Editing a minibinder against a Geodermatophilaceae acyl-CoA thioesterase

The target is an acyl-CoA thioesterase from Geodermatophilaceae, a member of an enzyme class that hydrolyses acyl-CoA thioesters. The binding site comprises an exposed β-strand edge, a neighbouring helix and the loop leading into that helix.

Target sequence: MAVPWSSPVRFVECDQQGVVFNAHYLVWADEASTLWWASLGLSWDELSARVEPVVKASTLEWSSSARWGDTVTVDAAAERLGRTSVTVRFTVRVDERVCCVVRNTYVGTAGGASTPWPDDVRARLEAALSAG

Starting binder, 63 residues: SNLDEFLKGMSPKQQKFFRKLYKRHLASDDIEVEFYVKDGKRILEIEFPKEYGGPPFAVFLDN

A model of the two together, with the target as the first chain:
């Protein structure tokens, strides 16, 4: 597993019944994605100077709820690598219980247009894909 | 495809957020969304226009 992200559930993230707003899981996945991209060994500044990853698509699948009092963990794993894209799966859990799976498809861009991953970036993405 | 089924069981406040997202989808071409239920799980699919470069949560924060 790549770099896990973890946070206690905050009051502002919940409705009056203490249930996490379903939309907030995307925010958690975005926070975890920052750690995941950093785990490739390039800072955001280094990466974005050459090829900026942007989100082209996101799919969220909810299966249970996190609540006030829970601590959530988000695990990230590269799932698919294309010439100009990578799909990363973020799994939001409370202990062993899966709450939400978020799949983000990133496209590498330069000058506002999609571009193939540079060779060294692609090699790091391939290594991340193999690590699962 | 079935927003009402997706929203069933949510609090009114949570439903309001997703209804606003759906209205944004209908009113502009800066996002495409689909809501449905499959195998007892709520699913939301989001696609962004090529020109959108922000992180996905920015869509929710702009609401």
């Amino acid at each position: 597993m790549a770099v896990p992200w973890s946070s206690p559930v905050r009051f502002v993230e919940c409705d009056q019944q203490g249930v996490v707003f379903n939309a907030h899981y995307l925010v958690w996945a975005d926070e975890a994605s920052t750690l995941w991209w950093a785990s490739l060994g390039l800072s955001w500044d280094e990466l974005s100077a050459r090829v900026e990853p942007v989100v082209k698509a996101s799919t969220l699948e909810w299966s249970s709820s996190a609540r006030w009092g829970d601590t959530v963990t988000v695990d990230a794993a590269a799932e698919r690598l294309g010439r100009t894209s990578v799909t990363v799966r973020f799994t939001v859990r409370v202990d062993e219980r899966v709450c939400c799976v978020v799949r983000n498809t990133y496209v590498g861009t330069a000058g506002g247009a999609s571009t193939p991953w540079p060779d060294d970036v692609r090699a790091r993405l391939e290594a991340a894909l193999s690590a699962g | 495809s079935n927003l009402d089924e997706f929203l069933k069981g949510m609090s009114p406040k949570q439903q309001k957020f997703f209804r606003k997202l759906y209205k944004r989808h209908l009113a502009s071409d800066d996002i495409e969304v689909e809501f449905y239920v499959k195998d007892g799980k709520r699913i939301l699919e989001i696609e962004f226009p090529k020109e959108y470069g922000g992180p996905p949560f920015a869509v929710f924060l702009d609401n």

The binder's second strand pairs with the target strand at K56, S58, L60 and W62, while its second helix lies against target F21, N22 and A23. All structures and outcomes here are model predictions, and none has been tested at the bench. Each design makes a single edit to the binder and is compared with the incumbent, the best design so far.

1. L44M is predicted to be neutral. Binder L44, on the pairing strand, makes a backbone hydrogen bond to target L60 and packs against both L60 and W62. Methionine keeps the bond and the W62 contact but gives up packing on L60, while binder Y52 picks up target T109. A flexible hydrophobic chain seems an adequate substitute, and the starting design remains the incumbent.

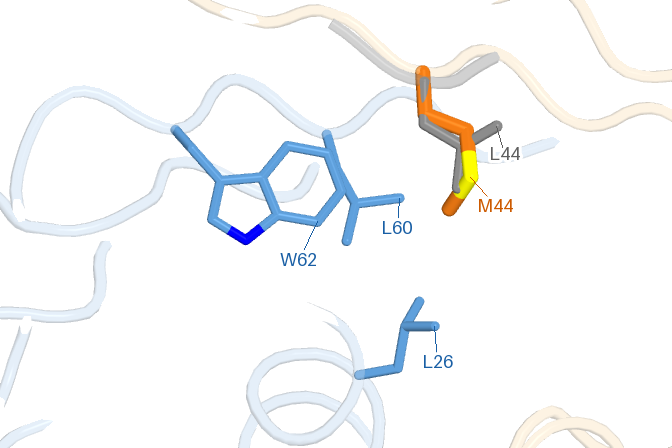
L44M beside target L26, L60 and W62, with the old side chain in gray, the new one in orange and target residues in blue. Throughout, dashed lines are the polar contacts of just the one model drawn; the text counts only contacts that most of the models share.

2. I46H is predicted to be strongly deleterious. Further along the same strand, binder I46 is hydrogen-bonded through its backbone to target S58. Histidine keeps that bond and adds packing on S58, and new contacts form from binder E47 to target K56 and A57 and from binder G54 to target V55. These gains do not explain the result. A polar ring may be costly to accommodate near the target's L26 and L60.

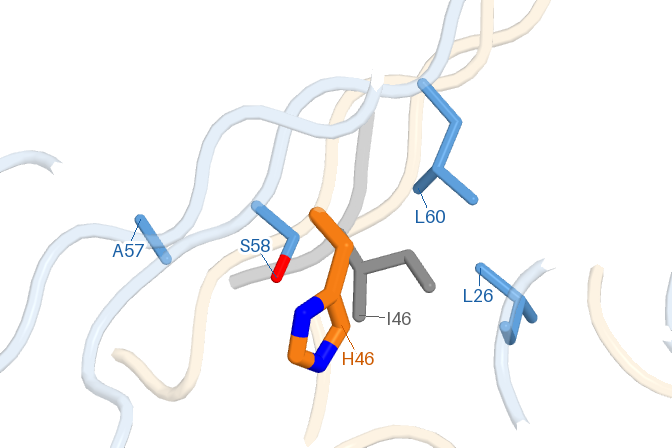
I46H with target L26, A57, S58 and L60.

3. For F57N, the predicted effect is neutral. Binder F57, in the third helix, rests against target D30. Asparagine still packs there and adds a hydrogen bond from its backbone. Elsewhere, binder Q14 bonds to the backbone of target A23, and binder Y52 reaches target K56 and V107. The aromatic ring appears dispensable in this setting, but the swap offers no advantage and is not kept.

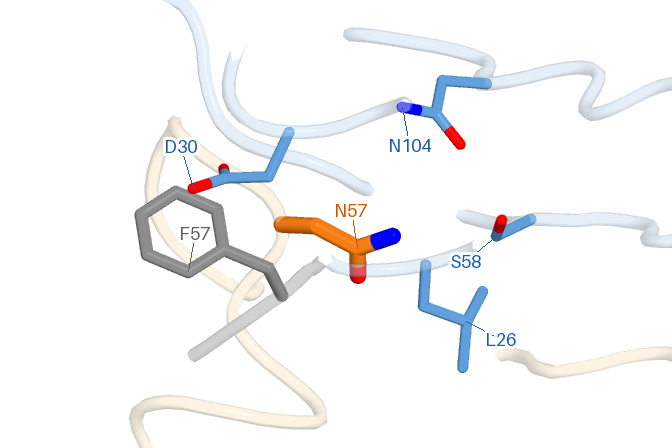
F57N near target L26, D30, S58 and N104, with the old binder laid onto the new pose.

4. I46L is predicted to be neutral. Leucine preserves the backbone bond to target S58 and adds packing on it, while binder F48 stops packing on target K56. Histidine also reached S58, so that contact cannot be what separates the two. More likely, leucine is tolerated because it is aliphatic, like the isoleucine it replaces.

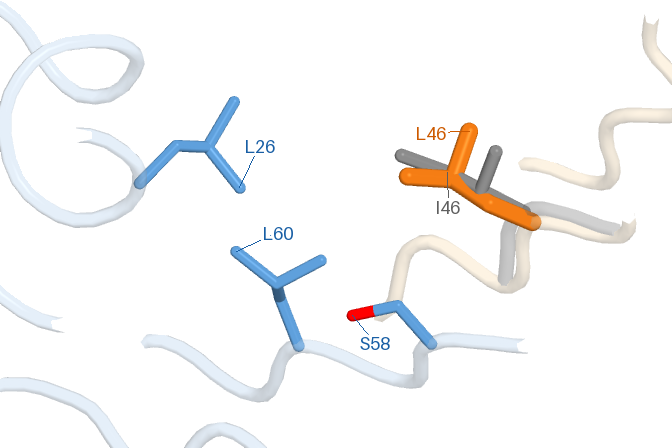
I46L with target L26, S58 and L60.

5. The prediction for E47Y is neutral. Binder E47, on the pairing strand, only grazes target K56 and A57, whereas tyrosine packs against K56. An aromatic ring can lie comfortably along a lysine's methylene chain, but the added contact brings no evident benefit, and E47 stays.

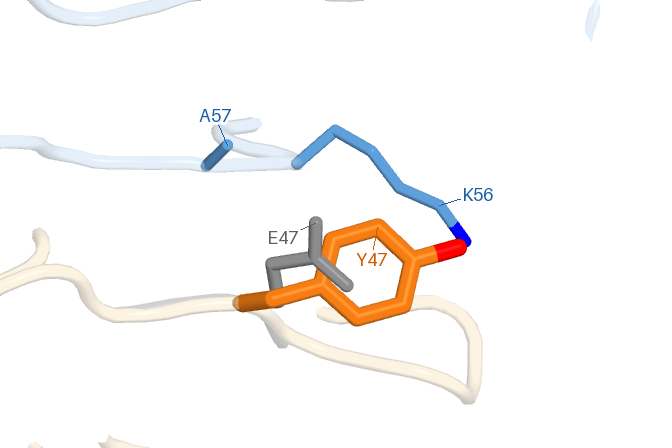
E47Y with target K56 and A57.

6. Q14N is predicted to be neutral. Binder Q14, in the second helix, packs on target F21 and hydrogen-bonds to target D15 and the N22 backbone. The shorter asparagine loses D15, keeps the other interactions and now packs on N22. Binder F48 also loses its packing on target K56. The bond to D15 therefore looks expendable.

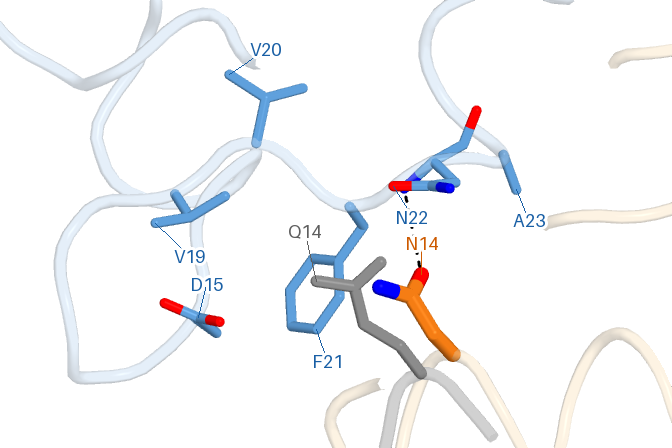
Q14N with target D15, V19, V20, F21, N22 and A23.

7. P56I is predicted to be neutral. Binder P56 sits in the loop before the third helix and packs against target V55, and isoleucine does the same. Either nonpolar side chain seems to serve, with no sign that proline's rigidity is needed. The starting design is still the incumbent.

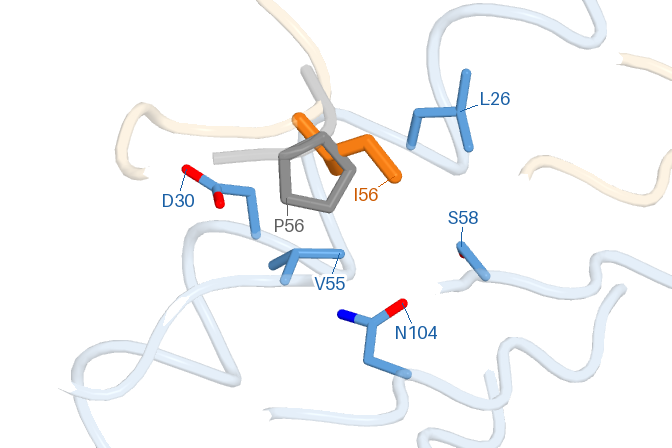
P56I with target L26, D30, V55, S58 and N104.

8. Q14D is predicted to be beneficial. Like asparagine, aspartate gives up the bond to target D15 and packs on F21 and N22. Besides keeping the bond to the N22 backbone, it bonds to the A23 backbone and the N22 side chain. These target residues begin a helix, where free backbone NH groups welcome a negatively charged acceptor. Since the similarly sized asparagine made no difference, the carboxylate probably supplies the gain by capping that helix. This design becomes the incumbent.

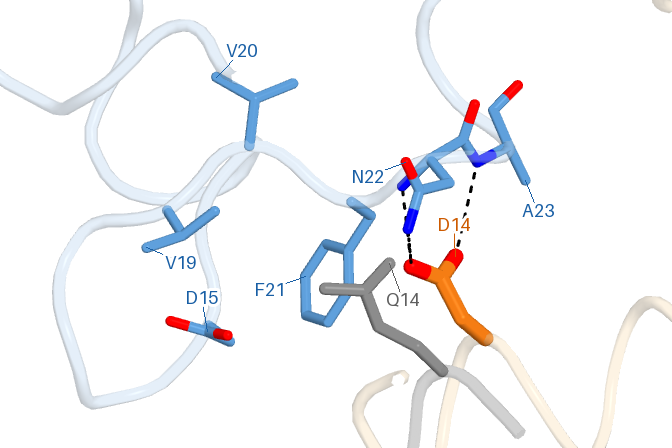
Q14D with target D15, V19, V20, F21, N22 and A23.

9. F48E, made on the new incumbent, is predicted to be deleterious. Binder F48, at the end of the pairing strand, packs on target V55 and hydrogen-bonds through its backbone to K56. Glutamate retains the bonds but loses the packing. A charged group is presumably a poor replacement for a ring against valine, even with a target lysine nearby.

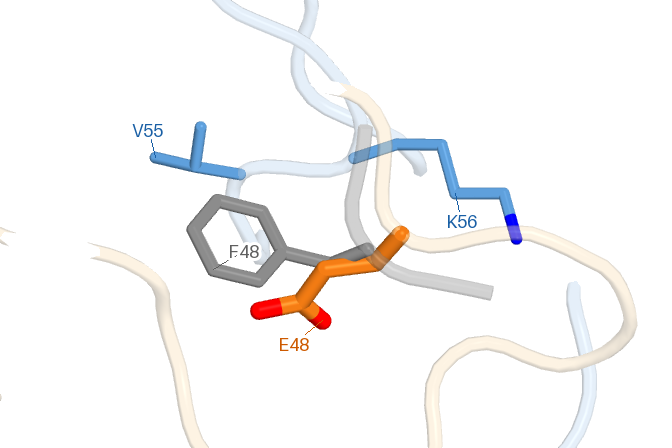
F48E with target V55 and K56.

10. F6L is predicted to be strongly deleterious. Binder F6, in the first helix, packs against target W62, while leucine makes no lasting contact with the target. Binder M10, F18 and K41 also lose their packing on target N22, A23 and S63, respectively. The spread of these losses suggests that the ring both meets the tryptophan and helps seat this side of the binder.

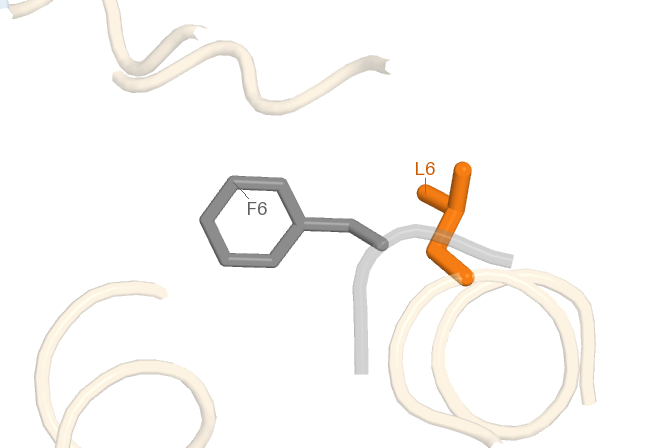
F6L, with the old binder laid onto the new pose and no target residue close enough to be drawn.

11. For L44I, the prediction is strongly deleterious. Isoleucine keeps leucine's backbone bond to target L60 and its packing on L60 and W62, and only the contact of binder M10 with target N22 disappears. That hardly accounts for so large an effect. Since methionine was tolerated earlier, branching at the β-carbon may be what fits badly here.

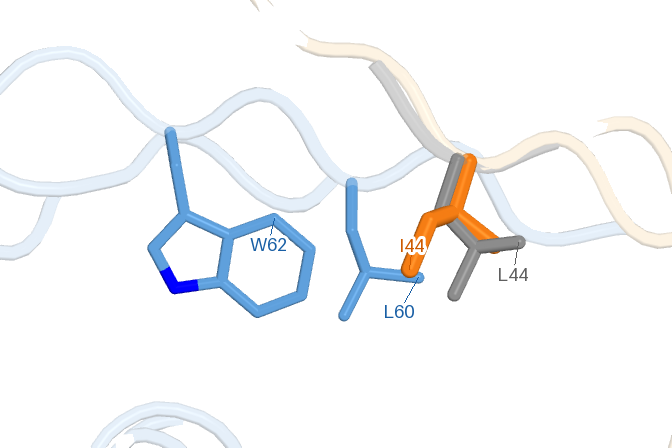
L44I with target L60 and W62.

12. I46K is predicted to be strongly deleterious. The incumbent's isoleucine pairs with target S58, but with lysine no reliable binding arrangement emerges, so new contacts cannot be read. Taken with histidine and leucine, the result suggests that this position needs a hydrophobic side chain and cannot readily bury a polar or charged one.

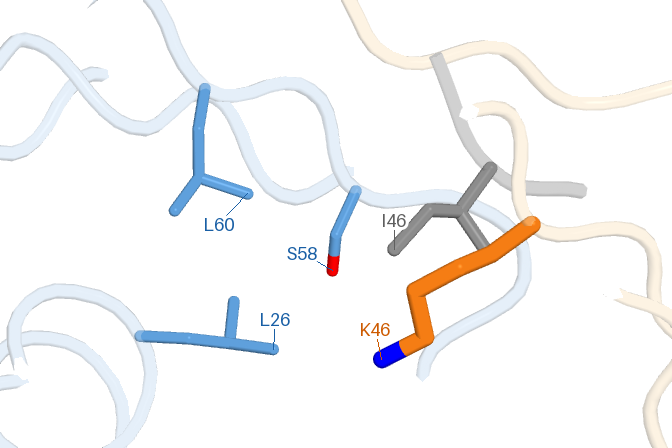
I46K with target L26, S58 and L60.

13. E45K is predicted to be neutral. In the incumbent, binder E45 only brushes target S58 and T59, and lysine packs on T59. Side chains alternate between the faces of a strand, so this one points away from those of binder L44 and I46. It is probably exposed enough to take either charge, and the edit is not kept.

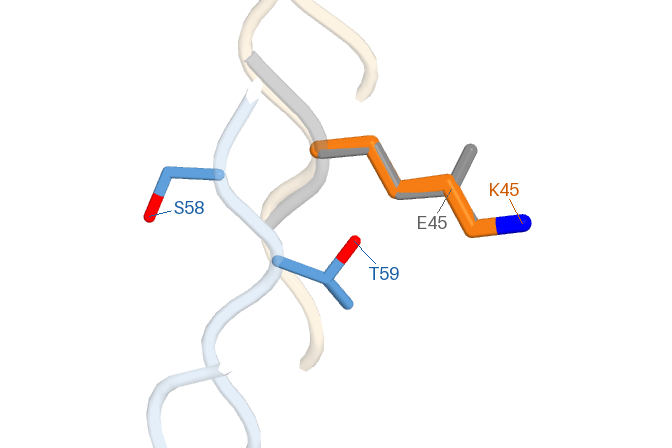
E45K with target S58 and T59.

14. F60L is predicted to be beneficial. Neither side chain at this position in the binder's third helix holds a steady contact with the target. The gains lie elsewhere: binder F17 packs on target L26, binder F57 packs on A29, and the backbone of binder A58 bonds to D30. The smaller residue may let the binder settle more closely against the target helix. This design, which also carries Q14D, becomes the incumbent.

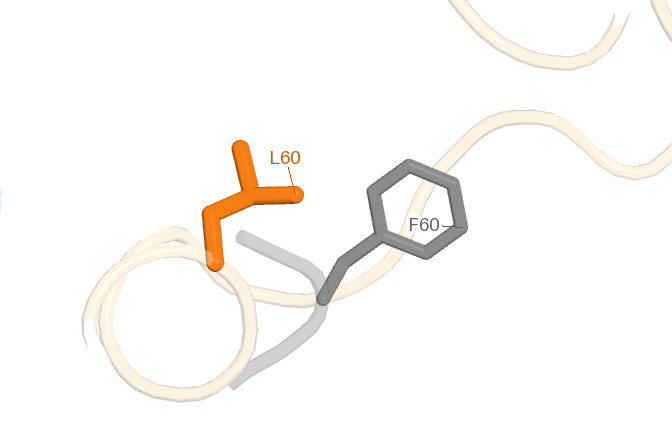
F60L, with the old binder laid onto the new pose and no target residue near enough to be drawn.

15. F48A is predicted to be deleterious. In the incumbent, binder F48 packs on both target V55 and K56; alanine keeps only the backbone bonds to K56. The backbone bond from binder G54 to target V55 also goes, as do binder F57's packing on target A29 and its bond to D30. With the glutamate result, this suggests that the ring's nonpolar bulk steadies this end of the interface.

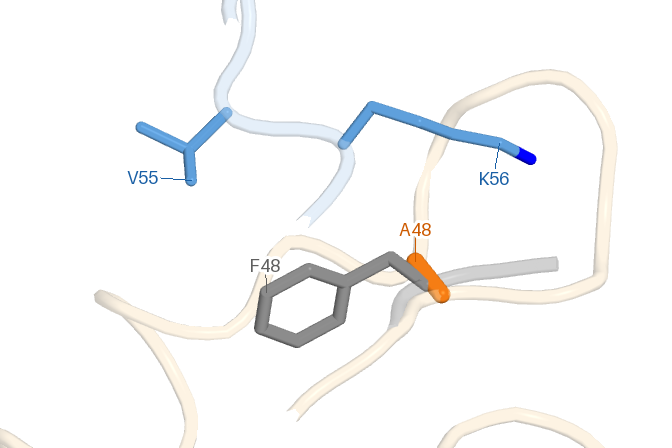
F48A with target V55 and K56.

16. F48Y is predicted to be neutral. Tyrosine reproduces phenylalanine's packing on target V55 and K56 and its backbone bonds to K56. This supports the idea that the ring is what matters, with the hydroxyl merely tolerated. The incumbent keeps F48.

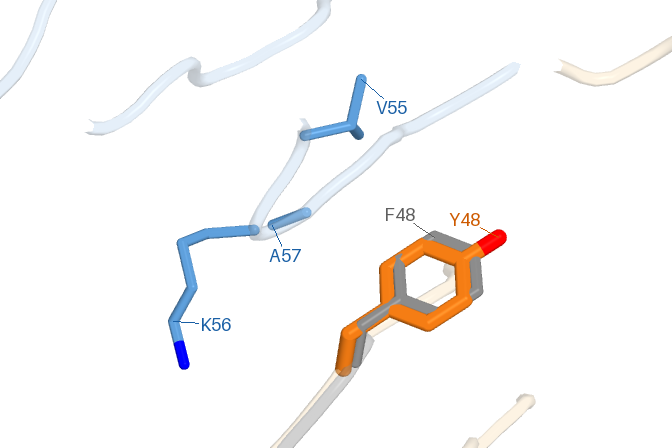
F48Y with target V55, K56 and A57.

The best design overall is Q14D/F60L, from design 14. It is predicted to be a large improvement on the start, and its interface is modelled with confidence.

Final binder: SNLDEFLKGMSPKDQKFFRKLYKRHLASDDIEVEFYVKDGKRILEIEFPKEYGGPPFAVLLDN

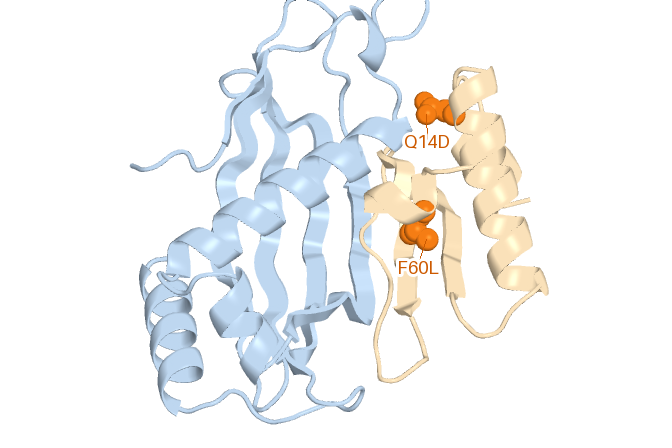
The final complex, with the target in pale blue, the binder in pale orange and the side chains changed from the start as orange spheres.

Against this target, the predictions favor a binder strand paired with the K56 to W62 edge and backed by well-shaped hydrophobic side chains. That means leucine or methionine at binder position 44, isoleucine or leucine at 46, and an aromatic ring at 48 against target V55. They also favor phenylalanine at binder 6 against target W62, aspartate at 14 to cap the target helix at N22 and A23, and leucine over phenylalanine at 60, apparently for an indirect gain in fit. Binder positions 45, 47, 56 and 57 each tolerate the substitution tried. The changes to avoid are leucine at 6, isoleucine at 44, polar or charged residues at 46, and small or acidic ones at 48. Extra contacts alone are a poor guide to predicted improvement.